Refining a minibinder against a bacterial winged helix-turn-helix regulator

The surface covered by this binder is a largely helical face of a bacterial winged helix-turn-helix transcriptional regulator, drawn from both ends of the target's chain. The binder is an 82-residue protein with two long helices. All structures and outcomes here came from computational prediction rather than measurement, and real binding may differ.

Target sequence: MRSFDIRLDTTFGALADPTRRAILAQLALGEATVMDIARPFAMSQPAVSRHLKVLEGAGLIVRRIEGTKRPCRLVPGALDAVDDWLRQLRAGLEANYDRLDALLAAPRPN

Starting binder: SADELKEIIEKLQKIIDELQELLDELRKRKRRLEEAAGDPEVEELLEAVREWIEQVERVIEELEEAVESLEEAVEELEEAEQ

This is the structural model for those sequences.
């Protein structure tokens, strides 16, 4: 159960920062490397790299190896894991609704 | 593109709507469990439902803030395109 909370918290934390939202907007324009992102934002490469690690951990971007470069791209389907979490949660709650109905119908010993 | 970011926002909005429905259902069940409070088995389930309500409420709040922030980013991108 902790994994559900961790994934949602990670996704929200990744989206709550204005710099990371700006990076996502940049990546909506196309793939970019750390240097491509750092230059127009007047940011150091280590600062950009820290933001990218958070976005990658949340599954909102992916990186690939292209020679000496590691371009990043936006992954719109990253939120599919949240759909799986919602399905599992709803199914578990439906089972508890049945348990509730059975419990309320059961006779109680004195 | 701004369209890709809008797709993320739309998905988040659908998730928020589904969570609101779930929250309403949980609150109804919580009231029914409270009517039977005192039975140890009912008290155990009531505690679980309270925890799920708190979790769903927290997630909704976090997602609403993210949607608002991403909508601002889309607006900025669209203004730049004009």
């Amino acid at each position: 159960m902790r994994s559900f909370d961790i994934r949602l918290d990670t996704t929200f934390g990744a989206l709550a920062d204005p710099t990371r939202r700006a990076i996502l907007a940049q990546l909506a324009l196309g793939e970019a490397t750390v240097m491509d992102i750092a230059r127009p934002f007047a940011m150091s490469q280590p600062a950009v790299s820290r933001h990218l690690k958070v976005l990658e951990g949340a599954g909102l971007i992916v990186r690939r190896i292209e020679g000496t470069k590691r371009p990043c791209r936006l992954v719109p389907g990253a939120l599919d894991a949240v759909d799986d979490w919602l399905r599992q949660l709803r199914a578990g709650l439906e089972a508890n609704y049945d348990r509730l109905d059975a419990l309320l119908a059961a006779p109680r010993p004195n | 593109s701004a369209d890709e970011l809008k797709e993320i926002i739309e998905k988040l909005q659908k998730i928020i709507d589904e969570l609101q429905e779930l929250l309403d259902e949980l609150r109804k069940r919580k009231r029914r469990l409270e009517e039977a409070a005192g039975d140890p088995e009912v008290e155990e389930l009531l505690e679980a439902v309270r925890e799920w309500i708190e979790q769903v409420e927290r997630v909704i709040e976090e997602l609403e803030e993210a949607v608002e922030s991403l909508e601002e980013a889309v607006e900025e991108l669209e203004e730049a395109e004009q």

Each variant was built on the best design so far, called the incumbent, and compared with it. Mutations always refer to the binder.

1. In silico, I8Q and I15F in the first helix, combined with L63G in the second, lowered predicted affinity for the target. Neither the starting design nor this variant had a reliable docking position, so no contacts could explain the result. On general grounds, glutamine and glycine remove hydrophobic surface, and glycine also makes a helix less stable, but the harm could not be assigned to any one mutation. The starting design remained the incumbent.

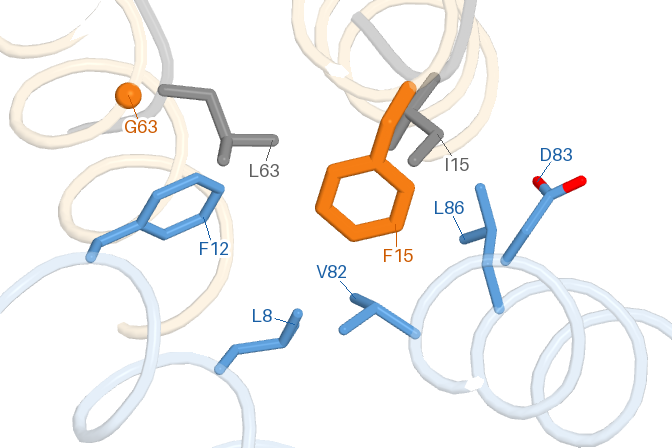
I15F and L63G near target L8, F12, V82 and L86, with old side chains in gray, new ones in orange and target residues in blue. The close-ups each come from a single predicted structure, whose polar contacts are dashed; some don't hold up in repeat predictions, and the text doesn't count them.

2. The binder with K11F, in the first helix, was predicted to underperform the incumbent. The mutation exchanged a flexible, positively charged side chain for a rigid aromatic one. The binder's placement was uncertain before and after, which left the cause unknown, and the lysine stayed.

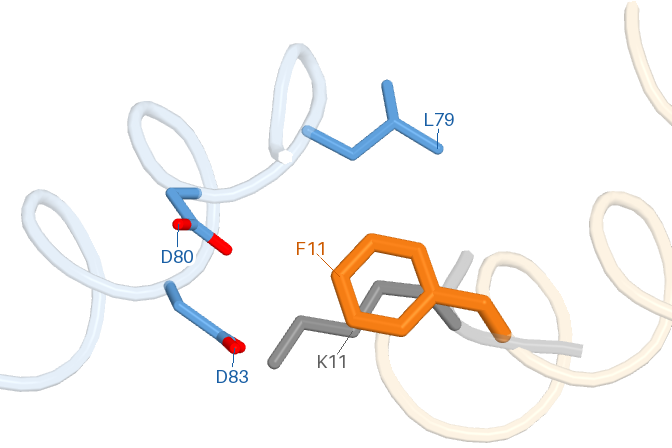
K11F with target L79, D80 and D83.

3. I8F, also in the first helix, registered as probably neutral for predicted affinity. Phenylalanine kept the position hydrophobic while making it larger, but the model still could not settle on how the two proteins met. The mutation was not adopted.

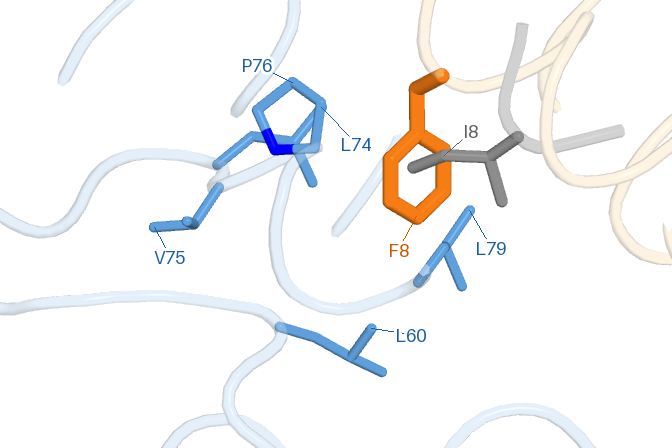
I8F with target L60, L74, P76 and L79.

4. Put simply, S1E was expected to make the binder hold the target less tightly. It added a negative charge in the loop at the very start of the chain. With no dependable arrangement for either complex, the loss had no visible structural explanation, and serine was retained.

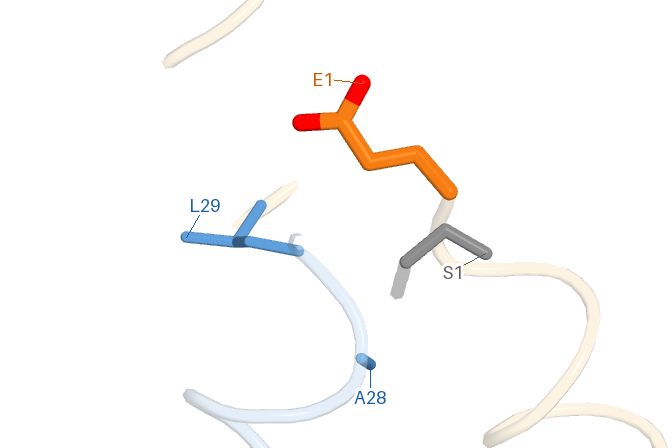
S1E with target A28 and L29.

5. In the modelled complex, the L70F variant bound more favorably than the incumbent. The binder now had a well-defined position, with F70 in its second helix resting against target L15, R21 and L24. An aromatic ring offers a broader face than leucine, one suited both to the target's leucines and to the flank of an arginine, and this may have anchored the helix. The variant became the incumbent.

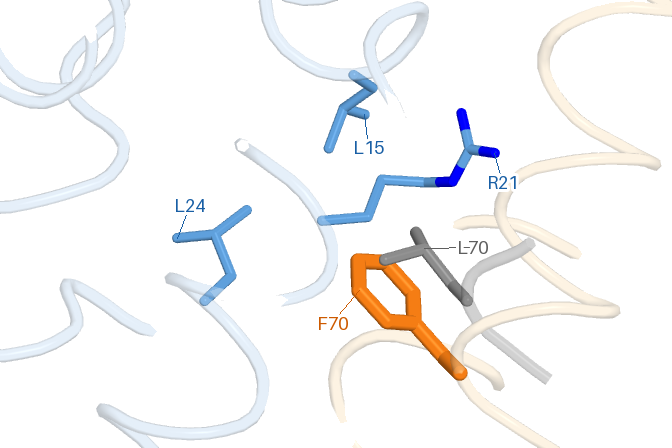
L70F with target L15, R21 and L24.

6. For predicted binding, E62I was beneficial. The glutamate, about two turns before F70 on the same helix, had lain against target A16. Isoleucine kept that contact and also reached target L15. Replacing a charge with a hydrophobic side chain beside these nonpolar residues probably extended the patch that F70 occupied. E62I was carried forward.

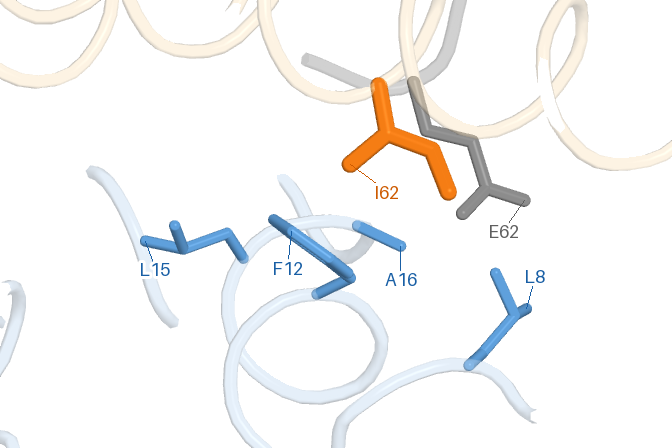
E62I with target F12, L15 and A16.

7. In silico, E18T left predicted affinity about where it was. In the first helix, E18 had touched target L86 and made a hydrogen bond involving the backbone with target R90. Threonine stayed against L86 but hydrogen-bonded to target D83 instead. Elsewhere, binder K11, I15 and E21 gained contact with target D80, D83 and R90, respectively, while binder L22 parted from target L89 and binder E41 from target L103. The gains and losses apparently balanced, and the incumbent stood.

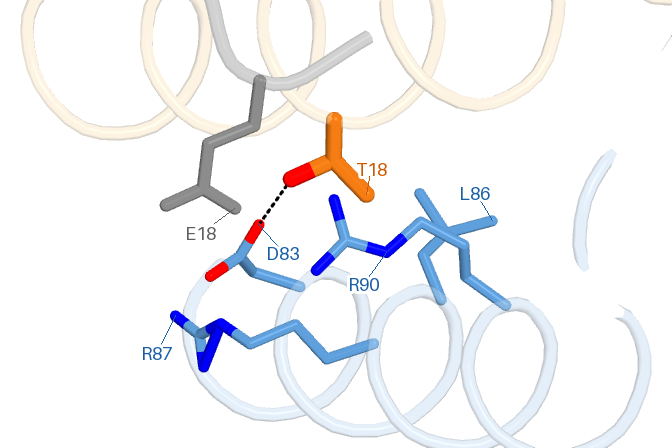
E18T with target D83, L86 and R90.

8. The binder with L45F, A48N and E65D, all in the second helix, was predicted to outperform the incumbent. L45 had touched target L100, and the larger phenylalanine covered target N96 as well. N48 only grazed target S3, where alanine had made no lasting contact, and D65 brushed target R21 as lightly as glutamate had. Binder L19 and V59 also met target W85, and binder I62 met target F12, although binder I8 lost target L79 and binder E18 lost its bond to target R90. Broader nonpolar packing was a plausible cause, but no mutation was tested alone. All three were kept.

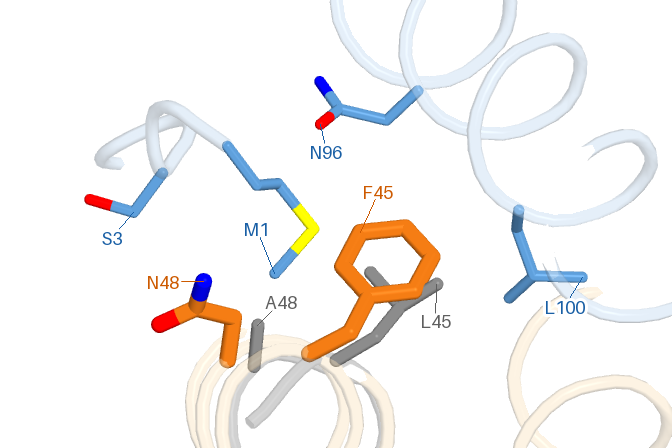
L45F and A48N with target S3, N96 and L100.

9. The first-helix mutations E18T, L22R and R32Q signalled a possible loss of predicted affinity. L22 had nestled against target L89 and L93. Arginine kept L93, gave up L89 and brought its positive charge close to that of target R90. T18 had only a faint contact with target L86, while Q32 touched target L104 as arginine had. Binder A36 gained target R108, and binder V42 lost target L103. Since E18T had been neutral on an earlier incumbent, charge repulsion at position 22 was a reasonable suspect, though unproven. The set was discarded.

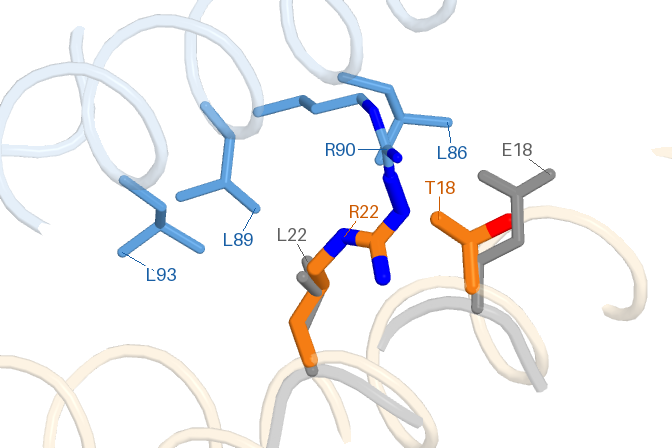
L22R and E18T with target L86, L89, R90 and L93.

10. Put simply, L33A, S69D and A73K together were expected to tighten the binder's grip. In the second helix, S69 had leaned on target R21 and hydrogen-bonded to it; aspartate formed a salt bridge instead, pairing opposite charges. K73 lay against target A25, which alanine had scarcely reached. In the first helix, A33 preserved the leucine's contact with target L100. Binder E18 recovered its bond to target R90, and binder V59 left target W85. The salt bridge was an appealing explanation, but this comparison could not separate the mutations. The variant became the incumbent.

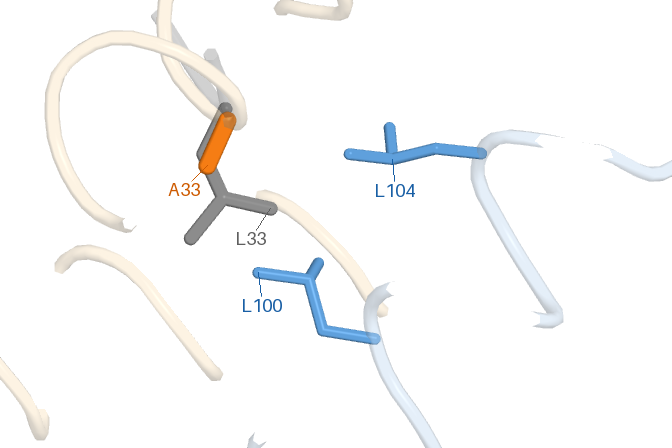
L33A with target L100 and L104.

11. In the modelled complex, the variant with E41D, W52Y and D69S bound less favorably than the incumbent. All three sat in the second helix. Restoring serine at 69 reduced the salt bridge with target R21 to a hydrogen bond and packing. W52 had touched target F4, L93 and N96, whereas tyrosine touched target L89 and L93. D41 kept the glutamate's contact with target L103. Binder L22 gained target R90 and binder V59 regained target W85, but binder L26 lost target Y97. Giving up the charge pair may have contributed, alongside the repacking at 52. None of the mutations was kept.

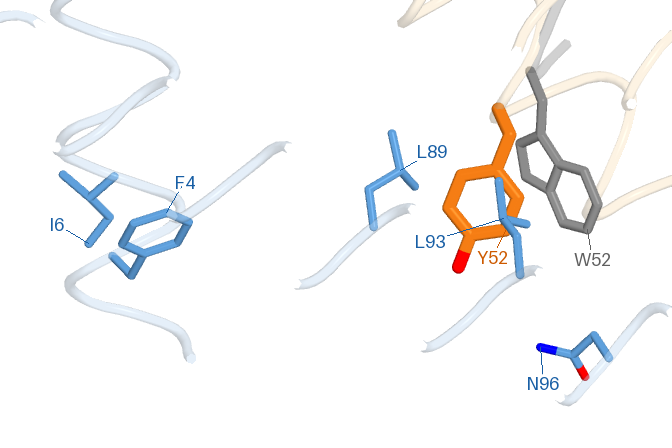
W52Y with target F4, L89, L93 and N96.

12. For predicted binding, L22Y was inconsequential. Tyrosine held on to the leucine's partners, target L89 and L93, and also lay against target R90. Binder I15 gained target L86, while binder E18 lost its bond to target R90. This first-helix site seemed to accept a larger uncharged side chain without rewarding it, so leucine stayed.

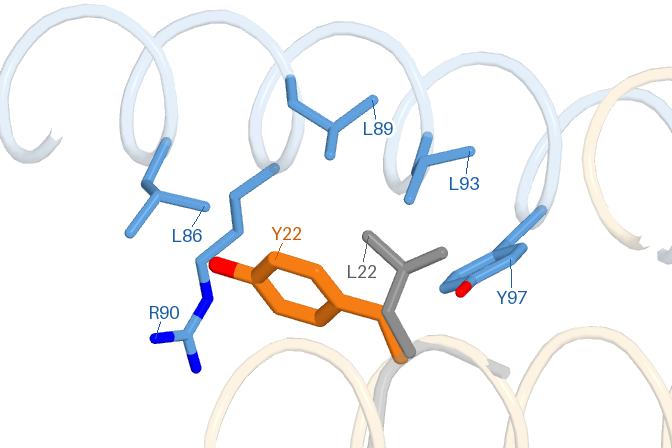
L22Y with target L89, R90 and L93.

13. In silico, D69G lowered predicted affinity. Glycine abolished the salt bridge with target R21 and made no lasting contact in its place, and the bond between binder E18 and target R90 also disappeared. This single mutation showed that position 69 mattered, in keeping with variants 10 and 11. The cost could have reflected the missing charge, glycine's poor fit in a helix, or both. Aspartate was retained.

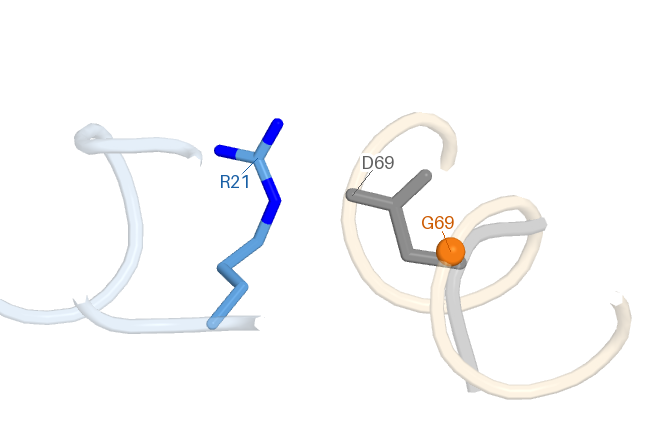
D69G with target R21.

14. The binder with R29F was predicted to match the incumbent. In the first helix, R29 had rested on target Y97 and L100 and formed a salt bridge with target D101. Phenylalanine gave up the bridge and spread across target L93, N96, Y97 and L100. Binder F45 gained target R99, but binder L22 and L26 lost target L93 and Y97, respectively. The ring seemed to take over surface that its neighbors had already covered, and it was not adopted.

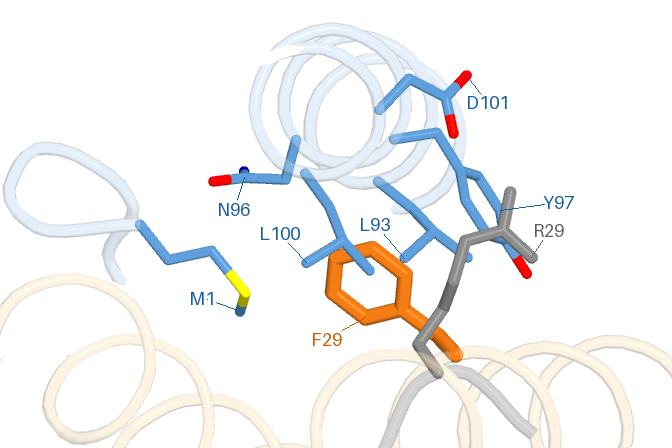
R29F with target L93, N96, Y97, L100 and D101.

15. W52I pointed to a possible gain in predicted affinity. Tryptophan in the second helix had contacted target F4, L93 and N96, whereas isoleucine touched only target I6. At the same time, binder Q55 reached target I6 and binder V59 reached target L8. Removing a bulky ring may have let the start of the target's chain settle along this helix, something the still-aromatic tyrosine of variant 11 had not achieved. W52I was carried forward.

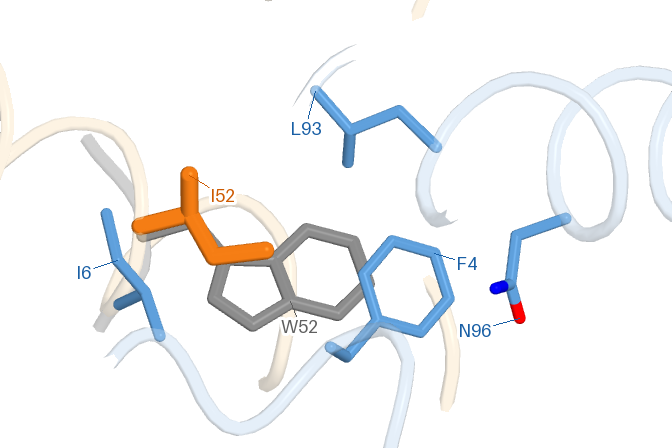
W52I with target F4, I6, L93 and N96.

16. Put simply, I8F, L26A, R29Y and V49I together were expected to make the binder stick more tightly. In the first helix, I8 had touched target L74, and phenylalanine extended this to target L60 and L79. A26 surrendered the leucine's packing on target L93 and Y97 but made a hydrogen bond to Y97 involving the backbone. Y29 stayed against Y97 without the arginine's salt bridge to target D101. In the second helix, I49 lightly touched target L93 and Y97, where valine had had no stable partner. Binder V42 gained target L100, and binder E18 lost its bond to target R90. I8F had been neutral in the poorly docked starting design, so its value may have depended on context, or the gain may have come from the other mutations. All four were kept.

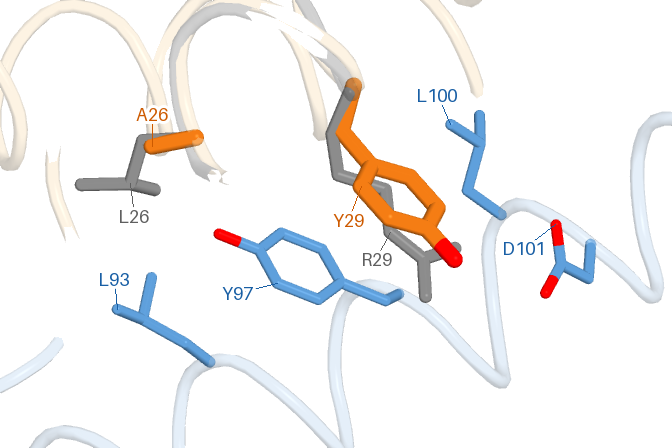
R29Y and L26A with target L93, Y97, L100 and D101.

That variant was the best overall. It was predicted to bind far better than the starting design, with a confidently modelled interface. It carried I8F, L26A, R29Y, L33A, L45F, A48N, V49I, W52I, E62I, E65D, S69D, L70F and A73K.

Final binder: SADELKEFIEKLQKIIDELQELLDEARKYKRRAEEAAGDPEVEEFLENIREIIEQVERVIEILEDAVEDFEEKVEELEEAEQ

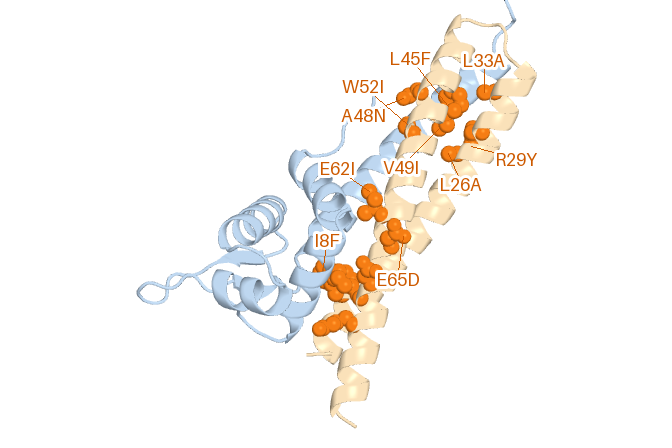
The whole final complex, with the target in pale blue, the binder in pale orange and side chains that differ from the start as orange spheres.

The predictions favored a binder that covered two mainly hydrophobic regions of this target. On the region spanning target F12 to A25, the best-supported choices were an aromatic ring at binder position 70, an aliphatic side chain at 62 and an aspartate at 69 to pair with target R21. Binder V59 and L63 completed this patch against target F12.

Along the region from target L79 to L103, the final model favored nonpolar side chains at binder positions 8, 12, 15, 19, 22, 42 and 45. Isoleucine was preferred to tryptophan at 52, where it ended up against target L93. The rings at 8, 29 and 45 and the alanine at 26 were supported only as parts of combinations. Complementary charges bordered this region, with binder K11 pairing with target D80 and D83, binder R32 with target D101, and binder E41 with target R99.

The predictions argued against glycine at binder position 69, phenylalanine at 11 and glutamate at 1, the last two judged only in a poorly docked design. Less certainly, they discouraged a positive charge at 22, beside target R90. Larger contact area alone was not enough: an aromatic ring introduced by itself at 22 or 29 touched more of the target without improving predicted binding.